Editing a helical minibinder against a DUF4440 protein

The starting design is a 64-residue minibinder, two helices joined by a loop, that lies against a DUF4440 domain-containing protein from Glaesserella. All structures and effects on binding described here are computer predictions, not measurements.

Target: MNKLLTALFATTILVAPIAQAQTQPTTPVVIKAEKQDETAIRQLINDYAAALKSANPQNVLELYRNDGVLMPSNAPTAQGSAAITATYQHIFSAVGLNLQFDIKEITVNDNVAIVRSISNGTATVKANNTQVPELNRELFVLEKVEGKWKIARYMFNKTE

Starting design: SIEEADKALESALSLLLKLTEMRIRRLRESGEDSEEALEEAIRQFAEGIKAVVKVYLEKVKELQ

Backbone model:
Amino acid sequence: MNKLLTALFATTILVAPIAQAQTQPTTPVVIKAEKQDETAIRQLINDYAAALKSANPQNVLELYRNDGVLMPSNAPTAQGSAAITATYQHIFSAVGLNLQFDIKEITVNDNVAIVRSISNGTATVKANNTQVPELNRELFVLEKVEGKWKIARYMFNKTE
Amino acid sequence: SIEEADKALESALSLLLKLTEMRIRRLRESGEDSEEALEEAIRQFAEGIKAVVKVYLEKVKELQ
């Protein structure tokens, strides 16, 4: 398992004692930081939708951390910037995407976040310029790197 | 390291080849494997190679 994912789960879930985590009051500074993170994370997901629509792999790659991992539906896992670029270039060569992401869950702990979403919209098949429905569910693992939230791991699969 | 970048390049090119093979197989299975469609798949493979190599060269430049 990826060291980052293991550390994120272990640190977030296993390190916080129930009594300490449940009895510590949330300070105003902590609440403000959490709202800023959630706002930034929602912006990142919106930027991802826009990057997909732009059909430019570089726009998508900029949203990933350098050693990110993409796990697409019915396709090989892409690890690292070059493999992720190859995968998005391949996708964009075949379809134009116009997706909206419905965020169902955001969980933030320090520099790690998990986002669960549903996406829906259309894929325009470039070969014949026809539009087909595109419905997916997603799991994002995000990491804050130098103050900016980035995609560390991303998995999606079709729901229909 | 340069060695890590070299390994990432090899892995990405292997992935690109696999994606291209999957595209060609899908065309054949659907009866859409015209000469024009296959030539387009080859052109897209070449564009993918260019994109992957660009990422690699930028990474090597950063390490120097």

From the binder's first helix, Ala12, Leu15 and Leu16 cover the target's Ala78, Ala82, Ala83 and Ala86. Leu15 and Lys18 rest on target Pro76, while Leu19 and Arg23 meet target His90. From the second helix, Gln44 reaches target Gln89 and Ser93, Val52 sits on target Ala86, and Val55 on target Ser81, Ala82 and Thr85. Each variant edits the binder and is compared with the working design, the best so far.

1. What happens on changing alanine 12 to tyrosine and leucine 19 to lysine? Result: a large predicted loss, with no reliable pose. Ala12 fits against target Ala82 and Ala83, where a ring may lack room, and Lys19 puts a charge where leucine meets target His90. Either could be responsible.

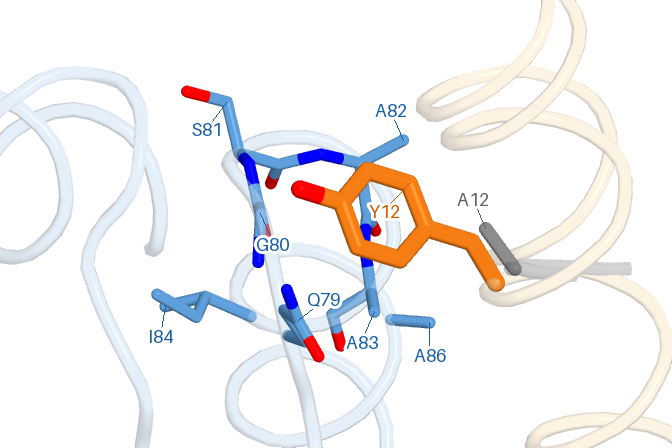
Alanine 12 to tyrosine, overlaid on the earlier pose near target Ala82 and Ala83, with the old side chain gray, the new one orange and target residues blue. Only one of the repeated predictions is pictured each time, with dashes for its possible hydrogen bonds; the text goes by what most predictions agree on, which may be fewer bonds.

2. How does the design respond to glutamine 44 to threonine, alanine 51 to tyrosine and valine 52 to isoleucine? Result: the modelled interface deteriorates. Thr44 and Ile52 keep their predecessors' contacts, and Tyr51 spreads over target Pro57, Thr85 and Gln89. However, binder Leu16 leaves target Ala86, so the added bulk may shift the helices.

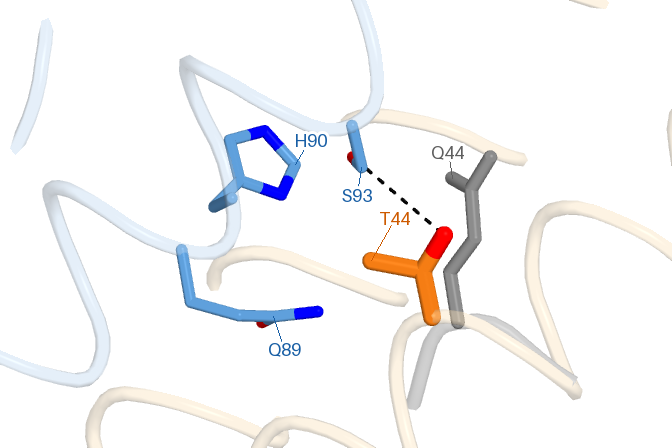
Glutamine 44 to threonine, with target Gln89, His90 and Ser93.

3. What follows from arginine 23 to tyrosine, glutamine 44 to asparagine and glutamate 47 to lysine? Result: predicted binding is improved, and this becomes the working design. Tyr23 gives up arginine's hydrogen bond to target Ser93 but lies against target His90 and Ala94, a surface that plausibly suits a flat ring. Asn44 stays on target Ser93 without the backbone hydrogen bond to Gln89, which Lys47, like the glutamate, only grazes. Binder Glu32 also gains a hydrogen bond to target Asn128. The credit cannot be divided among the edits.

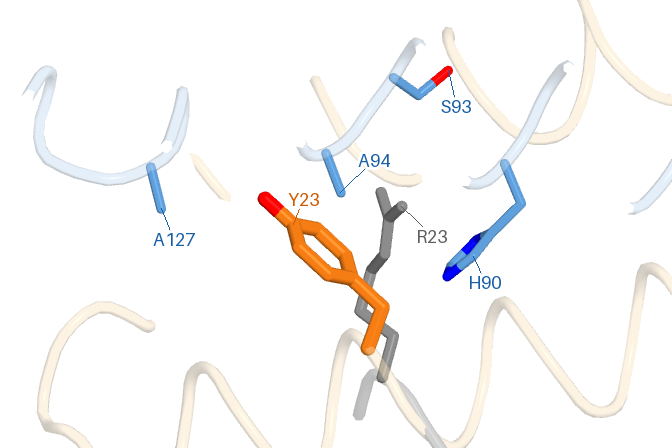
Arginine 23 to tyrosine, with target His90, Ser93 and Ala94.

4. What is the effect of leucine 19 to glutamate, lysine 47 to leucine and valine 52 to phenylalanine? Result: the modelled interface deteriorates sharply, and the binder's placement becomes uncertain. Burying a carboxylate beside target His90 could be costly, as could forcing a ring into valine's place on target Ala86.

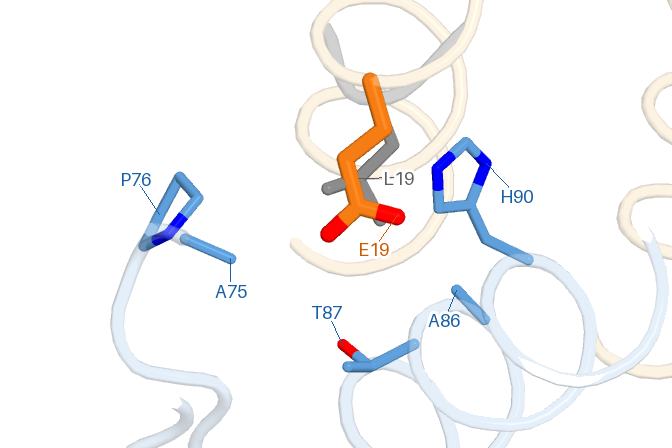
Leucine 19 to glutamate, overlaid on the earlier pose near target Thr87 and His90.

5. What comes of lysine 18 to alanine and arginine 26 to leucine? Result: predicted binding is essentially unchanged, and the working design stays. Ala18 loses lysine's contact with target Pro76, which therefore seems dispensable. Neither residue at position 26 makes lasting contact with the target.

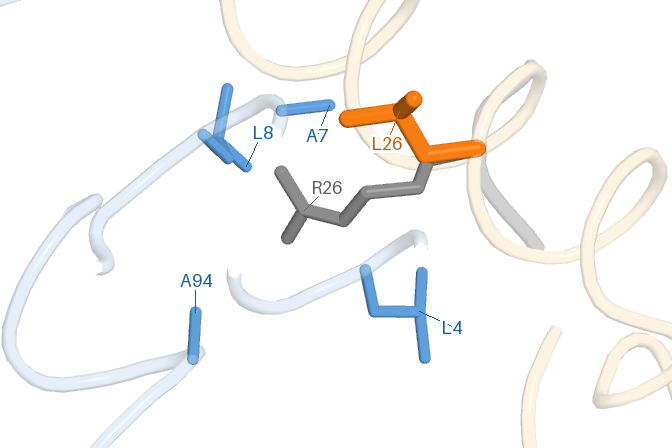
Arginine 26 to leucine, with target Leu4, Ala7, Leu8 and Ala94.

6. How does a variant with arginine 26 to leucine, glycine 48 to alanine and valine 55 to proline fare? Result: a large predicted loss, without a dependable pose. Leu26 appears tolerated in variant 5, which points to the other edits. Proline can disrupt the helix that holds Val55 against target Ser81, Ala82 and Thr85, and even a methyl at position 48 might crowd target Gln89.

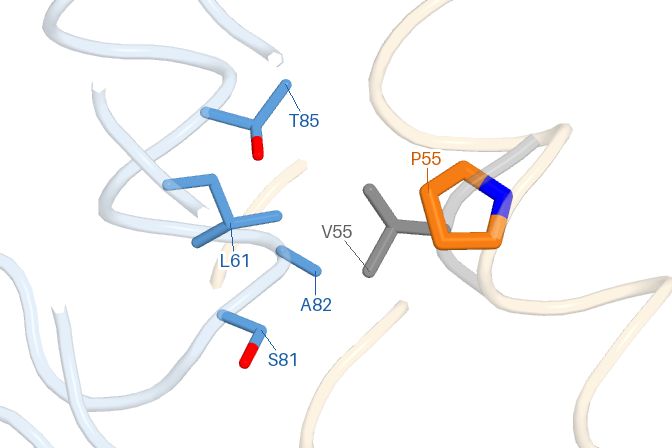
Valine 55 to proline, overlaid on the earlier pose near target Ser81, Ala82 and Thr85.

7. What about alanine 8 to isoleucine, leucine 19 to valine and lysine 47 to methionine? Result: predicted binding is greatly reduced, and no trustworthy pose emerges. Ala8 and Lys47 only brush target Ala82 and Gln89, respectively, whereas Leu19 rests on target His90. Valine may be too short to replace it, though Ile8 could also crowd the interface.

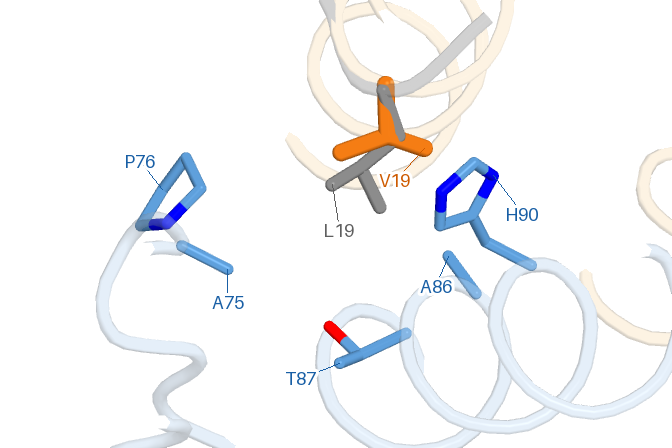
Leucine 19 to valine, with target Ala86, Thr87 and His90.

8. What do lysine 18 to leucine, tyrosine 23 to phenylalanine and glutamate 32 to lysine do? Result: predicted binding is reduced. Leu18 still meets target Pro76, but Phe23 loses target Ala94 and only skims His90, while Lys32 loses contact with target Asn128. Tyrosine's hydroxyl may help seat the ring, although the loop edit could also explain the loss.

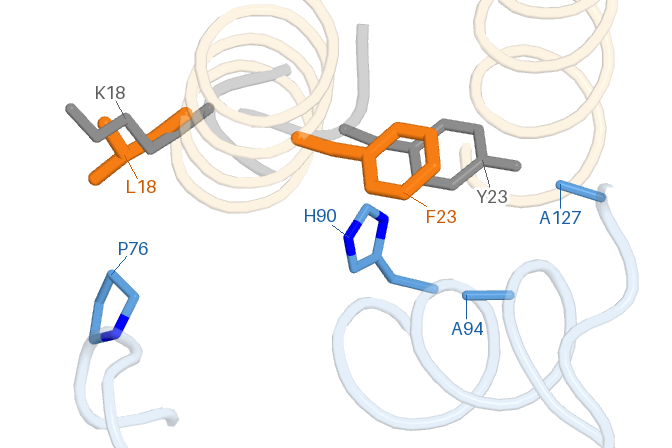
Tyrosine 23 to phenylalanine and lysine 18 to leucine, with target Pro76, His90 and Ala94.

9. What is the outcome of leucine 27 to isoleucine, glycine 48 to serine and valine 55 to alanine? Result: the modelled interface deteriorates severely, leaving the pose in doubt. Leu27 has only a glancing contact with target Ala127. Likelier causes are a side chain replacing glycine next to target Gln89, or alanine covering less of target Ser81, Ala82 and Thr85 than valine does.

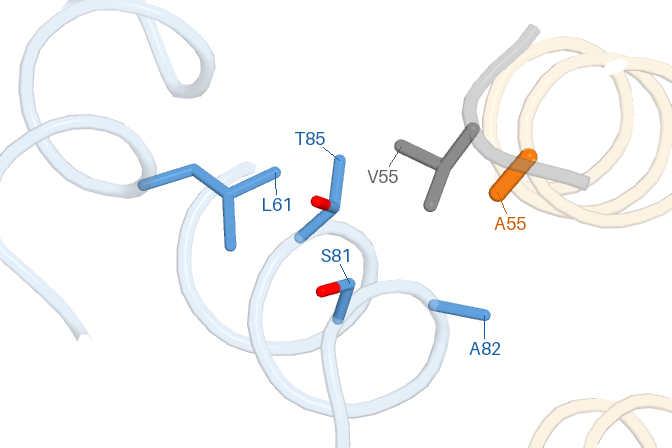
Valine 55 to alanine, with target Ser81, Ala82 and Thr85.

10. How do serine 11 to glutamate and phenylalanine 45 to tyrosine affect the design? Result: a predicted gain, and both edits enter the working design. Neither position contacts the target steadily before or after, and binder Glu32 even loses its hydrogen bond to target Asn128. The contacts do not explain the gain, though glutamate's greater helix preference could contribute.

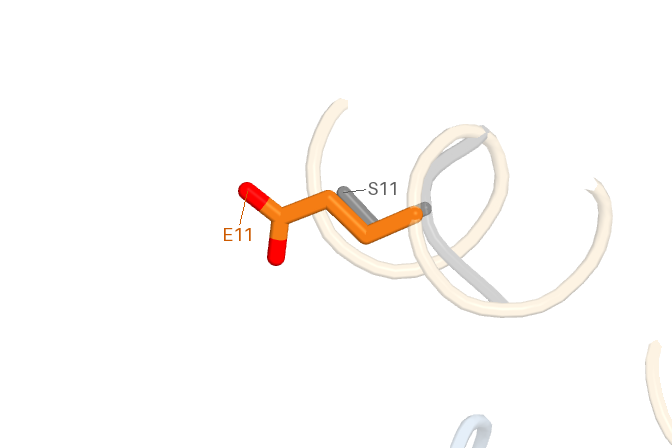
Serine 11 to glutamate, with no target residue close enough to be drawn.

11. What happens with leucine 19 to methionine and methionine 22 to leucine? Result: predicted binding is much reduced. Met19 touches target Ala86, Thr87 and His90 and adds a backbone hydrogen bond with His90, while Leu22 loses methionine's faint contacts with target Asn74 and Pro76. These contacts do not account for so large a loss. Leucine's particular shape may matter at position 19, but no variant tests that alone.

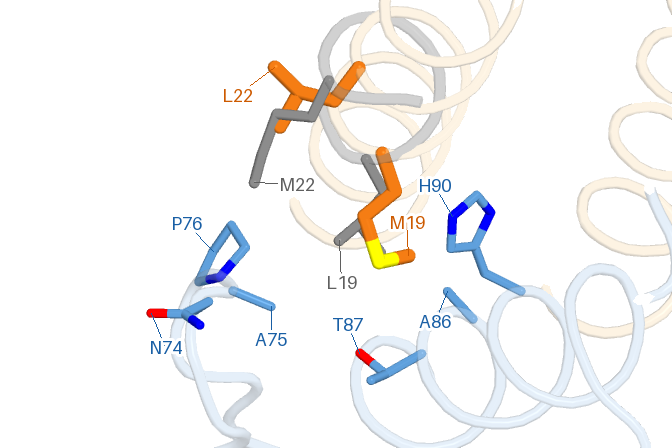
Leucine 19 to methionine and methionine 22 to leucine, with target Asn74, Pro76, Thr87 and His90.

12. What follows from alanine 12 to glycine and glutamate 62 to alanine? Result: the modelled interface deteriorates. Without the methyl, position 12 only grazes target Ala82, Ala83 and Ala86, and binder Val55 slips off target Ala82. Position 62 has no lasting target contact either way, so the missing methyl is the likelier cause.

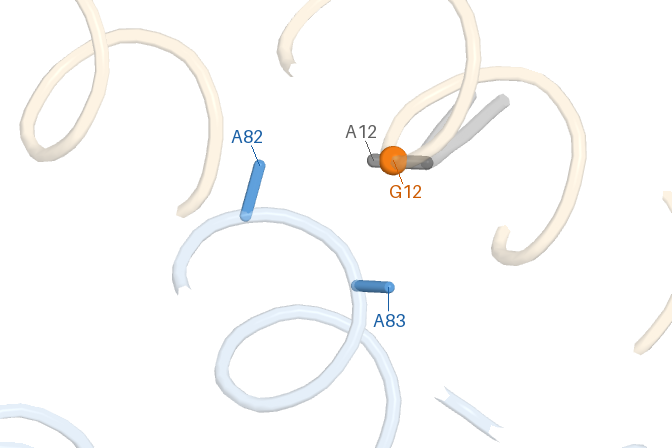
Alanine 12 to glycine, with target Ala82 and Ala83.

13. How does alanine 12 to glycine fare alongside tyrosine 56 to phenylalanine and lysine 59 to glutamate? Result: a large predicted loss. Gly12 again loosens its hold and binder Val55 again leaves target Ala82, although binder Leu19 gains target Thr87. Phe56, like the tyrosine, stays off the target, and Glu59 just reaches target Ser81. The contacts leave unexplained why this loss exceeds that of variant 12.

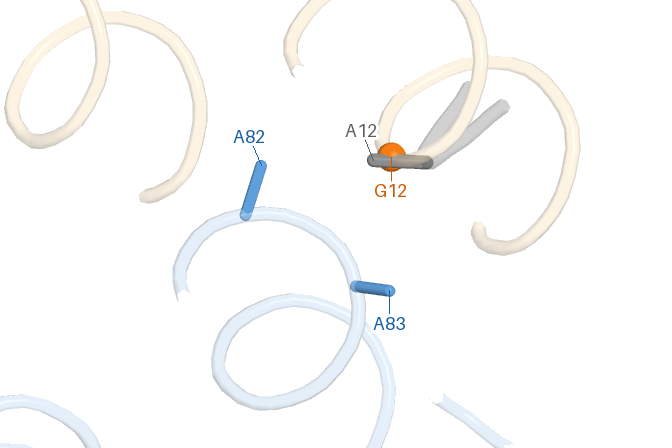
Alanine 12 to glycine in this variant, beside target Ala82 and Ala83.

14. What is the effect of tyrosine 23 to serine, glycine 48 to leucine and valine 52 to leucine? Result: predicted binding is sharply reduced, with no credible pose. Ser23 removes the ring from target His90, while the leucines add bulk near target Gln89 and Ala86. Lost packing and crowding are both plausible causes.

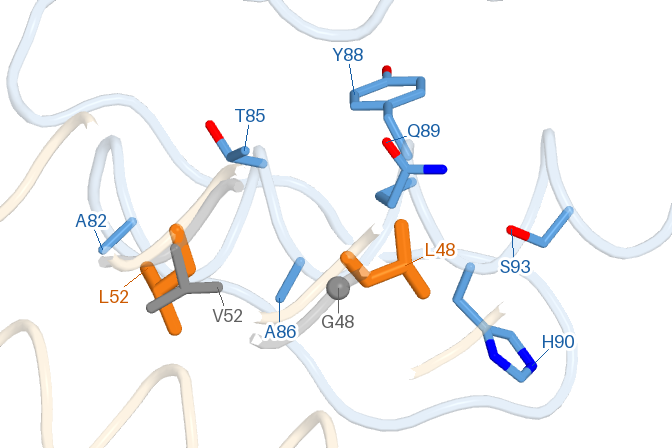
Glycine 48 to leucine and valine 52 to leucine, overlaid on the earlier pose near target Ala86 and Gln89.

15. What comes of alanine 8 to glycine, glutamate 32 to leucine and alanine 37 to isoleucine? Result: the modelled interface improves, and the working design takes all three edits. Gly8 brushes target Ala82 as alanine does. Leu32, in the binder's loop, settles against target Asn128, which the glutamate by now hardly touches. Ile37 reaches target Ala127, which alanine does not, and binder Tyr23 is again seated on target Ala94. The larger nonpolar side chains probably help by extending the interface onto this target loop.

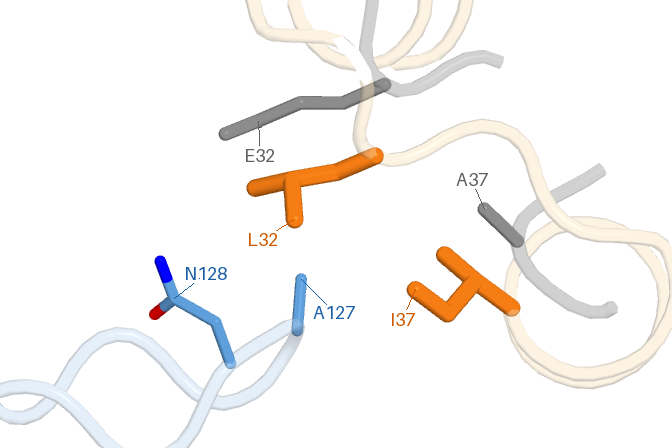
Glutamate 32 to leucine and alanine 37 to isoleucine, with target Ala127 and Asn128.

16. What do alanine 12 to glycine, serine 14 to arginine and leucine 15 to valine do? Result: a predicted loss. Gly12 again makes only light contact, and the shorter Val15 keeps target Ala83 but loses Pro76 and Ala78. Arg14 skims target Thr77, and binder Ala51 gains target Gln89. Binder Leu16, Tyr23 and Leu32 lose target Ala86, Ala94 and Asn128, respectively, suggesting that the smaller side chains unsettle the wider fit.

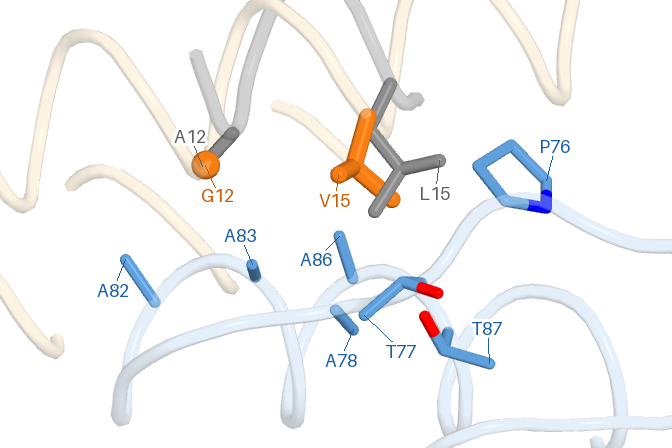
Leucine 15 to valine and alanine 12 to glycine, with target Pro76, Ala78, Ala82 and Ala83.

The best design is variant 15, which carries the edits of variants 3, 10 and 15. Its modelled interface is confidently placed and far better than that of the starting design.

Final design: SIEEADKGLEEALSLLLKLTEMYIRRLRESGLDSEEILEEAIRNYAKGIKAVVKVYLEKVKELQ

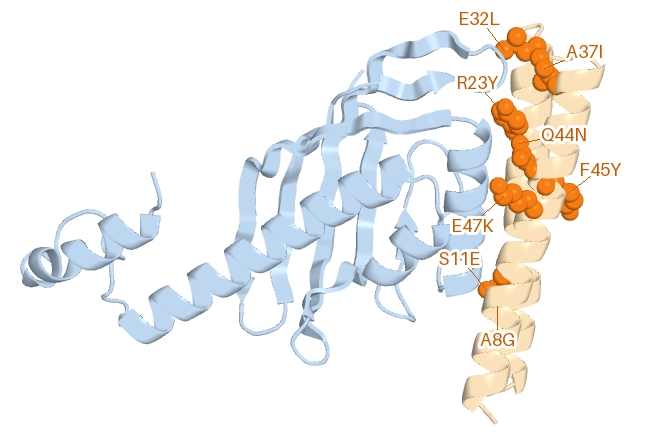
The final complex, with the target pale blue, the binder pale orange and side chains that differ from the start as orange spheres.

The predictions favor a close, mostly nonpolar fit along the target helix from Ser81 to Ala94. On the binder, that means alanine at 12 against target Ala82 and Ala83, leucines at 15 and 16 over target Pro76, Ala78, Ala83 and Ala86, and leucine at 19 on target Thr87 and His90. Tyrosine at 23 covers target His90 and Ala94, and compact valines at 52 and 55 meet target Ala86, Ser81, Ala82 and Thr85. Binder Asn44 and Lys47 lie against the polar target residues Ser93 and Gln89, while nonpolar side chains at 32 and 37 extend the contact to target Asn128 and Ala127.

The predictions disfavor replacing binder Ala12, Leu19 or Val55, shortening Leu15, removing the ring or hydroxyl of Tyr23, and enlarging Gly48 or Val52. Because every variant combines edits, these preferences are inferences rather than isolated effects.